# Designing a minibinder for an AraC effector-binding domain

The target is an AraC effector-binding domain-containing protein from Bacillota.

Target sequence: MKIEEFKNVTMIYMRHVGEYGLKNKELMETFKQFLKDNHLLNDQSVILGIALDNPQITPVHQLRYDVGLIVDENENNILPSRLIADGKYVIFEVPHTAQGVQNFWIQLPKLAEDLSIDEKKPIIERYTMNKIKNHLCEFCIPVK

Starting binder: SPEKFVEKLLSEPDDREALKQLMEAGNEEKAKAFLRLHAAYAGLDPSEEEIQEIYEVAKKAFQ

This is the structural model for those sequences.
Amino acid sequence: MKIEEFKNVTMIYMRHVGEYGLKNKELMETFKQFLKDNHLLNDQSVILGIALDNPQITPVHQLRYDVGLIVDENENNILPSRLIADGKYVIFEVPHTAQGVQNFWIQLPKLAEDLSIDEKKPIIERYTMNKIKNHLCEFCIPVK
Amino acid sequence: SPEKFVEKLLSEPDDREALKQLMEAGNEEKAKAFLRLHAAYAGLDPSEEEIQEIYEVAKKAFQ
């Protein structure tokens, strides 16, 4: 079990408001293409996907999904920036496939039995160049 | 239409503020890159003339 502490992590980001699903994927693909076109990606880049709301309790037209790129400090950026919630996160690797991502969400209740999940913070999808090259991605689960 | 596109974009407070700051800095190139990103997400591929028109509409929205 790998634990990381996030502190003063800033991302530039783009947000979708509305139903989760195909639009979230379109947001991520559009965002990644923008980063490529503007020479913002390198082999140390970290891309995040963040579902900010619980679709079981938040009205569908109010659901928020962010895609972002971790940046160092406030540079003059094209996109708005925000902080990622500080704290401890348990890191899980999964296959970088639709099935691997789906299996994480299916297994989350069992994983949660052994964790003190901080329910005030979102679970973060994390994509690093090295992990993507190895066909992996990460889920960062906030813990107390 | 350029007006409806801009209206929808600026309905999101963080996007409104980001574009406002780019325009107040006088950075037309970055403002157009921002507008092209949101156009692409909306399924559009504006020409240089179309993006100039959208830029002018957005500029008026901050007057």
């Amino acid at each position: 079990m790998k634990i990381e502490e996030f502190k003063n992590v800033t991302m530039i980001y783009m947000r979708h408001v509305g139903e989760y699903g195909l639009k979230n994927k379109e947001l991520m693909e559009t965002f990644k293409q923008f980063l490529k076109d503007n020479h913002l990606l390198n082999d140390q880049s970290v891309i995040l996907g963040i579902a900010l709301d619980n679709p079981q309790i938040t009205p569908v037209h109010q659901l928020r999904y962010d895609v972002g790129l971790i940046v160092d400090e406030n540079e003059n950026n094209i996109l708005p920036s925000r902080l990622i919630a500080d704290g401890k996160y348990v890191i899980f690797e999964v296959p970088h496939t639709a099935q691997g991502v789906q299996n994480f969400w299916i297994q989350l209740p069992k994983l949660a039995e052994d964790l003190s999940i901080d329910e005030k913070k979102p679970i973060i999808e994390r994509y690093t160049m090295n992990k993507i090259k190895n066909h992996l991605c990460e889920f960062c689960i906030p813990v107390k | 239409s350029p007006e409806k596109f801009v209206e929808k974009l600026l309905s999101e407070p963080d996007d409104r503020e980001a574009l406002k700051q780019l325009m107040e800095a006088g950075n037309e190139e970055k403002a157009k890159a921002f507008l092209r990103l949101h156009a692409a997400y909306a399924g559009l591929d504006p020409s240089e003339e179309e993006i100039q028109e959208i830029y002018e509409v957005a500029k008026k929205a901050f007057q």

All structures here are computer models, and the effects on binding are estimates drawn from them, untested by experiment.

## Helix 2 and the target's strand

Candidate 1. Binder Asp14, on helix 2, hydrogen-bonds to Tyr13 on a target strand. What happens when D14K reverses its charge?

Result: The replacement is expected to hurt binding greatly, and the binder has no reliable placement. Lysine cannot accept a hydrogen bond as aspartate does, and nearby target Arg15 may repel it.

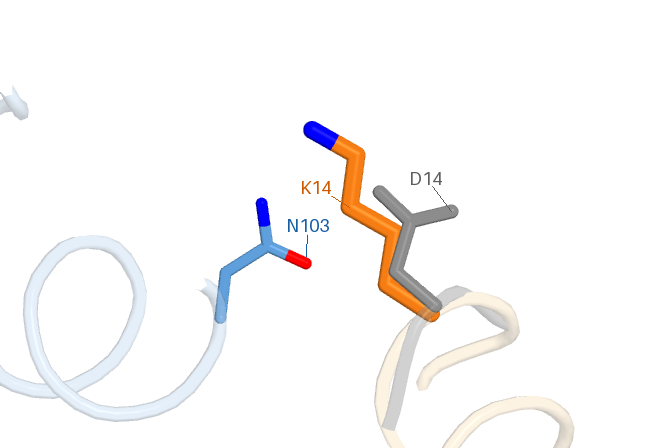
D14K near target Asn103, with the old binder laid onto the new pose, the old side chain gray, the new one orange and target residues blue. Throughout, dashed lines are the polar contacts of just the one model drawn; only those that persist from model to model count as bonds in the text.

Candidate 2. Binder Asp15 only grazes target Pro80. What does an aromatic ring, D15F, do here?

Result: D15F is expected to help. Phe15 rests against target Tyr13, Met14, Arg15 and Pro80, probably covering nonpolar surface that aspartate left exposed. Binder Glu12 gains a salt bridge to target Arg15, while binder Leu22, Phe34 and His38 lose their packing with target Ile78, Leu79 and Met14, respectively. This candidate becomes the parent sequence, the basis for comparison.

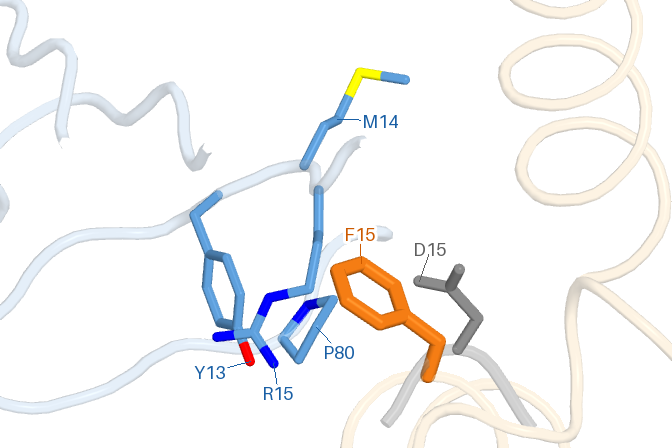
D15F with target Tyr13, Met14, Arg15 and Pro80.

## The hydrophobic patch and the Tyr13–Pro80 surface

Candidate 3. On helix 3, binder Leu37 sits against a hydrophobic patch of target Met14, Phe34 and Leu79. How does the similarly sized but polar L37N fare?

Result: It is expected to hurt badly, leaving the binding mode uncertain. An amide would probably give up water here without finding hydrogen-bond partners in return.

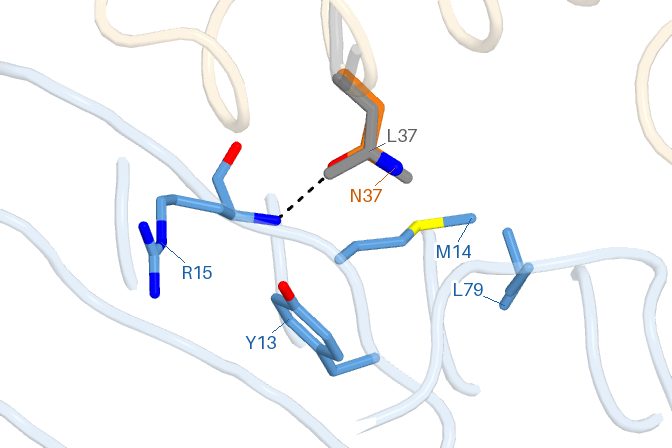
L37N with target Tyr13, Met14, Arg15 and Leu79, the old binder overlaid on the new pose.

Candidate 4. Binder Asp14 now lies against target Tyr13 and Pro80 while hydrogen-bonding to that tyrosine. What follows from D14Y?

Result: Tyrosine is expected to hurt severely, and no dependable complex emerges. Its hydroxyl can form hydrogen bonds, but likely sits too far from the backbone to stand in for aspartate.

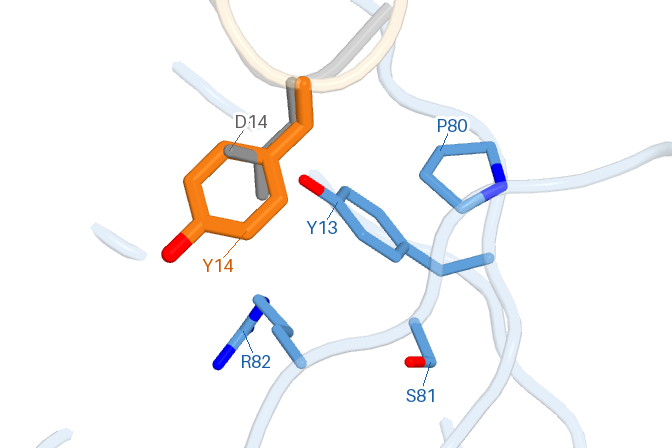
D14Y with target Tyr13, Pro80, Ser81 and Arg82.

Candidate 5. Binder Ala18, on helix 2, touches target Pro80. What is the effect of adding a charge with A18D?

Result: This change is expected to hurt greatly. Asp18 keeps the proline contact and hydrogen-bonds to target Tyr13, but the binder shifts. Binder Asp14 leaves that tyrosine for a salt bridge with target Arg15, which binder Glu12 loses. Binder Lys30 gains hydrogen bonds to target Asn76 and the backbone of Asn77. The added carboxylate may compete for Asp14's partner, so that the new bonds come at the cost of a better arrangement.

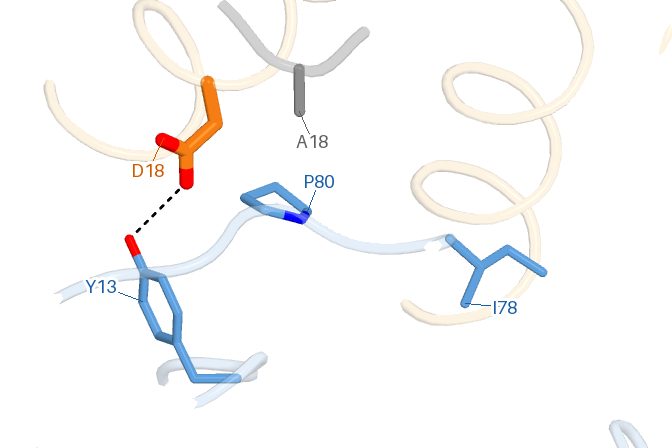
A18D with target Tyr13, Ile78 and Pro80.

Candidate 6. D14I puts a branched, nonpolar side chain where binder Asp14 meets target Tyr13 and Pro80. How does it compare?

Result: Isoleucine is expected to hurt substantially, with the binder's position unresolved. Nonpolar contact apparently cannot make up for the missing carboxylate.

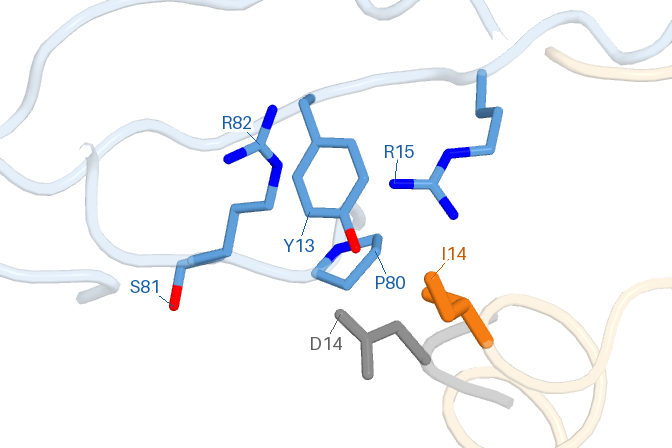
D14I with target Tyr13, Arg15, Pro80, Ser81 and Arg82.

Candidate 7. Binder Leu37 contacts target Met14, Phe34 and Leu79. What comes of a larger hydrophobic residue, L37F?

Result: The model finds no convincing fit, and L37F is expected to hurt greatly. The chemistry suits the patch, so the ring's size or flat shape is the likely problem.

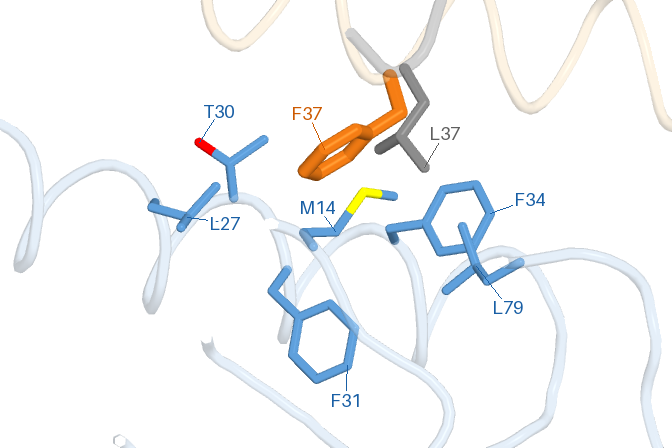
L37F with target Met14, Leu27, Thr30, Phe31, Phe34 and Leu79.

Candidate 8. What if L37Y brings a ring and a hydroxyl to binder Leu37's place against target Met14, Phe34 and Leu79?

Result: This too is expected to hurt badly, and the docking is unreliable. Tyrosine may combine excess bulk with the cost of burying a polar group.

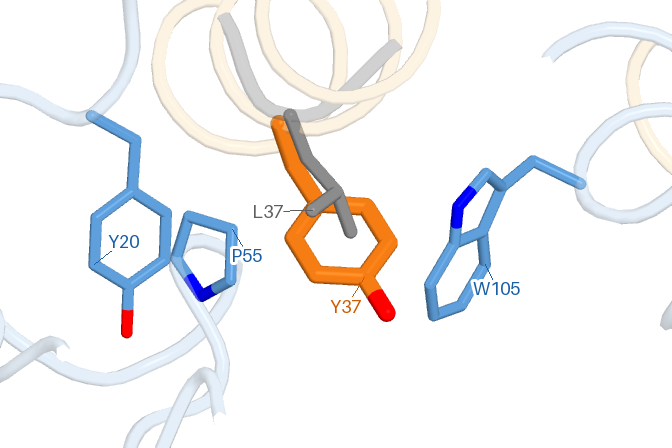
L37Y near target Tyr20, Pro55 and Trp105, the old binder overlaid on the new pose.

Candidate 9. Binder Ala18 meets target Pro80 with a side chain of just one methyl group. What does the somewhat larger A18T do?

Result: Binding is expected to stay about the same. Thr18 still touches target Pro80, and binder Leu22 regains contact with target Ile78. There seems to be room for a small, uncharged alternative, but the parent sequence keeps alanine.

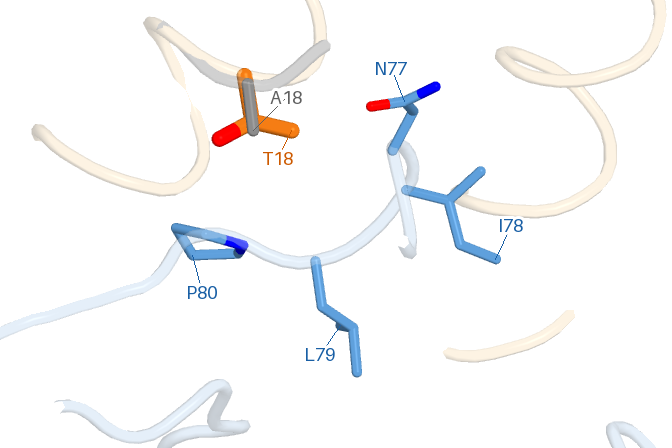
A18T with target Asn77, Ile78, Leu79 and Pro80.

Candidate 10. L37A shortens the binder side chain that reaches target Met14, Phe34 and Leu79. How does the design respond?

Result: Trimming it is expected to hurt severely, and no well-defined complex remains. Alanine probably leaves a gap. Alongside the polar and aromatic replacements, this suggests that the patch needs both leucine's hydrophobicity and its shape.

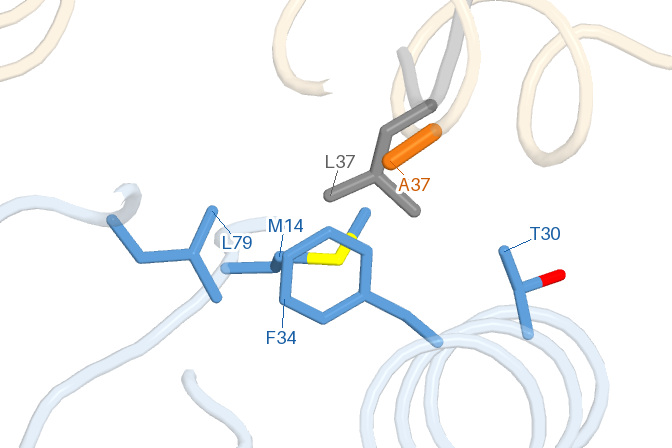
L37A with target Met14, Thr30, Phe34 and Leu79.

Candidate 11. What happens when D14W sets an indole ring where binder Asp14 contacts target Tyr13 and Pro80?

Result: D14W is expected to hurt greatly, with no trustworthy placement. Tryptophan lacks aspartate's hydrogen-bond acceptors and may also crowd the site.

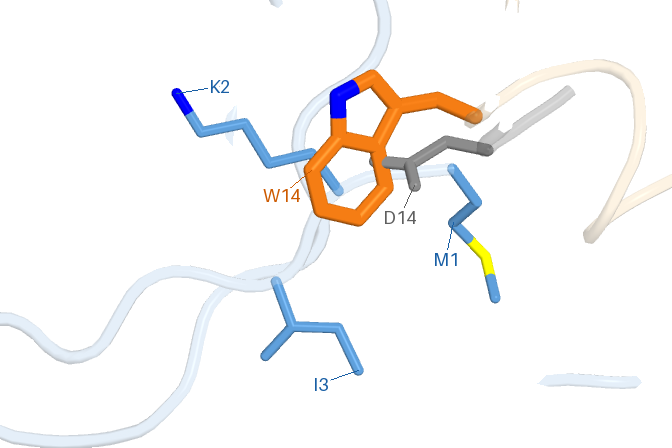
D14W near target Met1, Lys2 and Ile3, the old binder overlaid on the new pose.

## The rings of helix 3

Candidate 12. Binder Tyr41 hydrogen-bonds to target His16 and lies along Glu26, Leu27 and Thr30 of a target helix. How does Y41E fare?

Result: Glutamate is expected to hurt badly, and the model cannot seat the binder reliably. Losing the ring's packing and bringing a negative charge near target Glu26 are both plausible causes.

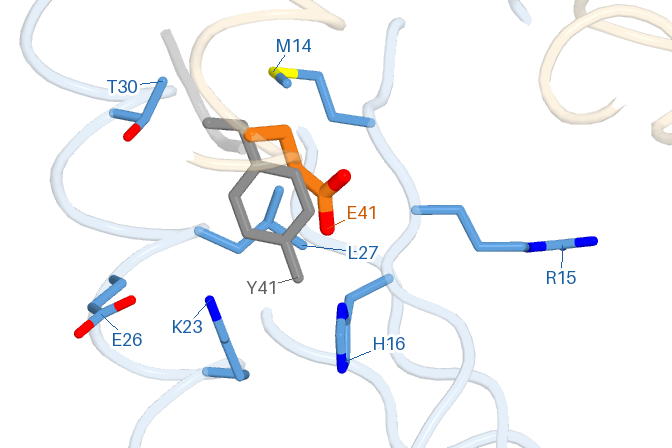
Y41E with target His16, Lys23, Glu26, Leu27 and Thr30.

Candidate 13. In the parent sequence, binder His38 only brushes target Met14 and Leu79. What does the larger ring of H38W do?

Result: Tryptophan is expected to help. It packs against target Met14 and Arg15, probably spanning a space that histidine could not. Binder Tyr41 regains a hydrogen bond to the backbone of target Lys23, and stops packing against target His16 while still hydrogen-bonding to it. The parent sequence now carries D15F/H38W.

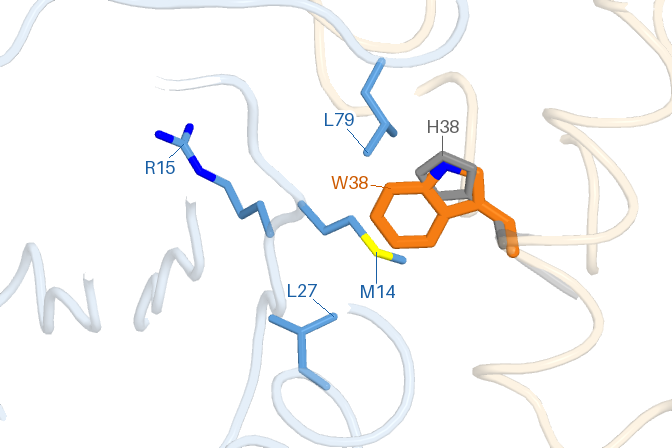
H38W with target Met14, Arg15, Leu27 and Leu79.

## Around target Tyr13, Arg15 and Ile78

Candidate 14. Glu12, in a binder loop, forms a salt bridge with target Arg15 and touches target Val17. What follows from E12K?

Result: Reversing the charge is expected to hurt greatly, leaving the binding mode unclear. An attraction to the target's arginine likely turns into repulsion.

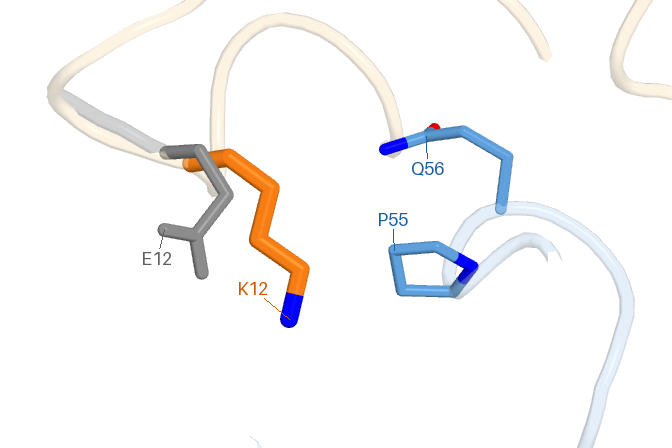
E12K near target Pro55 and Gln56, the old binder overlaid on the new pose.

Candidate 15. Binder Lys30, on helix 3, leans on target Ile78. How does K30H compare?

Result: Histidine is expected to hurt substantially. Yet it still touches target Ile78, binder Phe34 gains contact with target Leu79, and binder Tyr41 gains packing with target Met14 and His16. These contacts do not explain the loss.

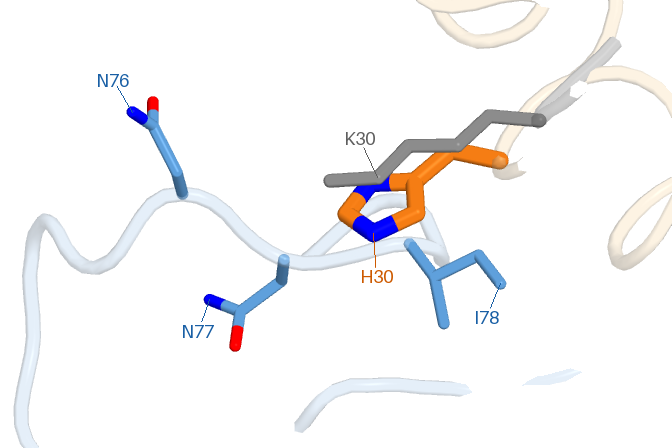
K30H with target Asn76, Asn77 and Ile78.

Candidate 16. Binder Phe15 covers target Tyr13, Met14, Arg15 and Pro80. With binder Trp38 present, what happens when F15D restores the starting residue?

Result: The reversal is expected to hurt severely, and no reliable complex forms in the model. Trp38 apparently cannot compensate when a short, charged side chain replaces the ring at position 15.

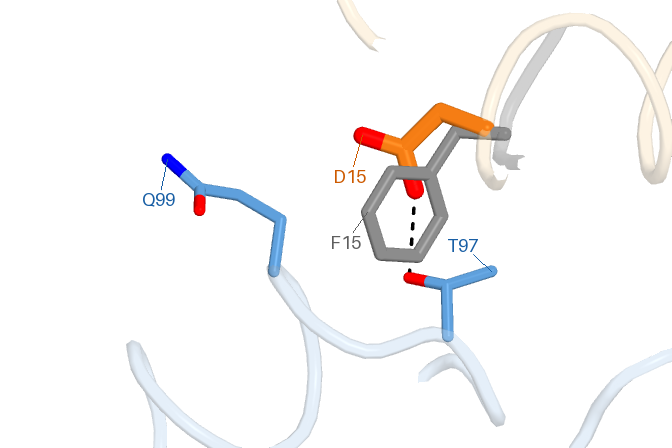
F15D near target Thr97 and Gln99, the old binder overlaid on the new pose.

Candidate 17. F15I swaps the binder's ring over target Tyr13, Met14, Arg15 and Pro80 for a smaller hydrophobic group. What is the effect?

Result: Little change in binding is expected. Ile15 makes no consistent target contact. Binder Asp14 trades its contacts with target Tyr13 for a salt bridge to target Arg15, while binder Lys30 and Ala33 gain packing with target Asn76 and Ile78, respectively. These adjustments may offset the missing ring. The parent sequence keeps Phe15.

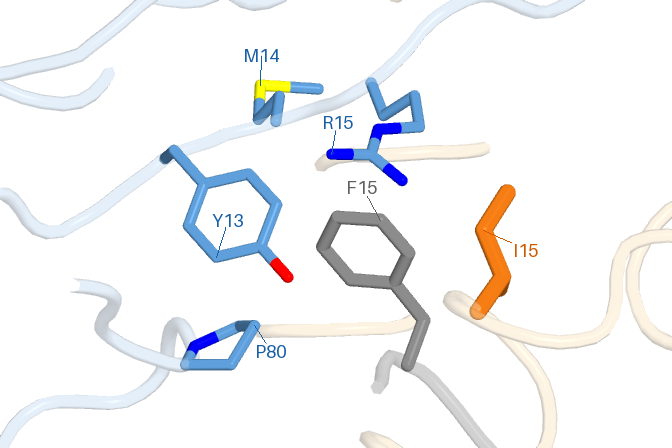
F15I with target Tyr13, Met14, Arg15 and Pro80.

Candidate 18. Binder Trp38 rests on target Met14 and Arg15. What comes of a smaller aromatic residue, W38F?

Result: Phenylalanine is expected to hurt greatly, with the binder's placement in doubt. The indole's reach may matter, as may the ring NH it shares with histidine, but the contacts do not settle why.

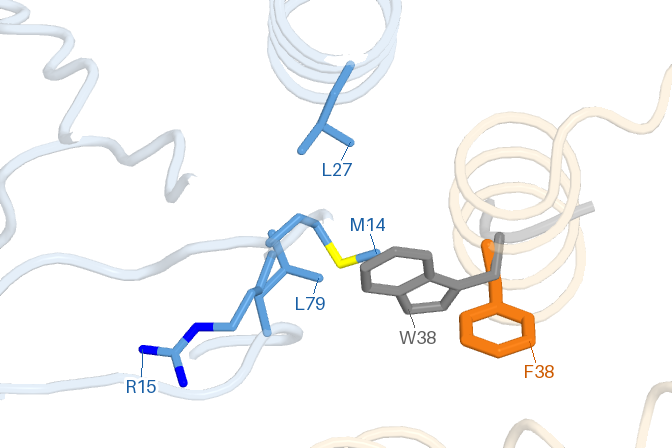
W38F with target Met14, Arg15, Leu27 and Leu79.

Candidate 19. Binder Asp14 touches and hydrogen-bonds to target Tyr13. How does D14L, similar in shape but nonpolar, fare?

Result: It is expected to hurt badly and yields no dependable docking. Since leucine roughly preserves aspartate's outline, the carboxylate itself is probably what matters.

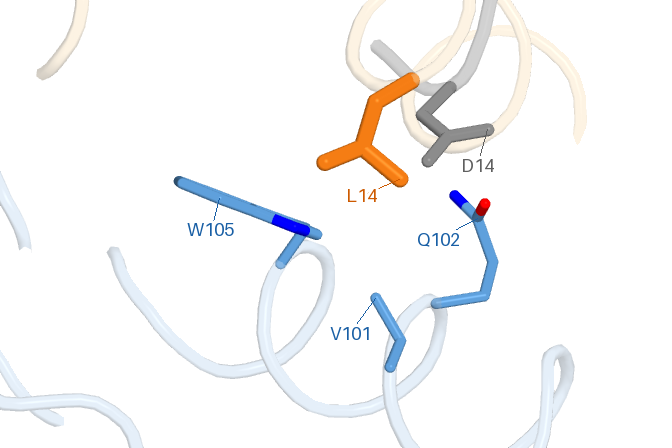
D14L near target Val101, Gln102 and Trp105, the old binder overlaid on the new pose.

## The interface as a whole

The best design is candidate 13, which carries D15F/H38W and is predicted to bind far better than the starting binder.

Final sequence: SPEKFVEKLLSEPDFREALKQLMEAGNEEKAKAFLRLWAAYAGLDPSEEEIQEIYEVAKKAFQ

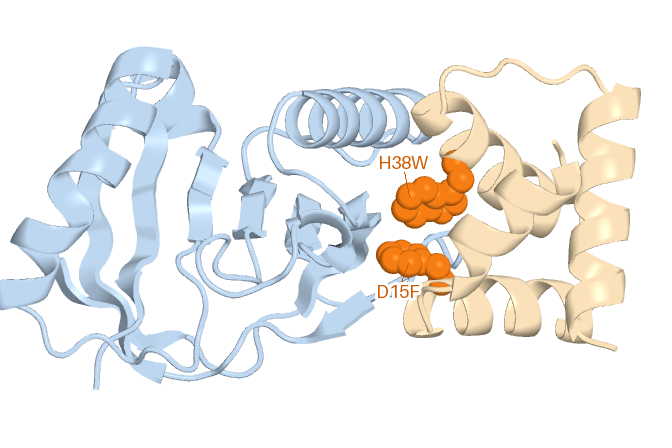
The whole final complex, with the target pale blue, the binder pale orange and the side chains changed by D15F/H38W as orange spheres.

The predictions favor broad packing over the target strand from Tyr13 to Arg15. Both gains come from placing a larger aromatic side chain where the binder scarcely reached the target. Binder position 38 prefers tryptophan to histidine or phenylalanine. Position 15 prefers a hydrophobic residue to aspartate, with isoleucine doing about as well as phenylalanine through a different set of interface contacts.

On binder helix 3, the models favor Leu37 against target Met14, Phe34 and Leu79, where the smaller, polar and aromatic alternatives tried all do much worse. They also favor keeping binder Tyr41, whose ring lies along the target helix while it hydrogen-bonds to target His16 and the Lys23 backbone. Beside target Ile78, binder Lys30 is preferred to histidine for reasons that remain unclear.

For polar contacts, the predictions favor acidic binder residues in specific places: Glu12 facing target Arg15, and Asp14 facing target Tyr13. Binder position 18, against target Pro80, does best small and uncharged, as alanine or threonine. The predictions argue against lysine at binder position 12 or 14, aromatic or aliphatic residues at 14, and acidic residues at 15, 18 or 41.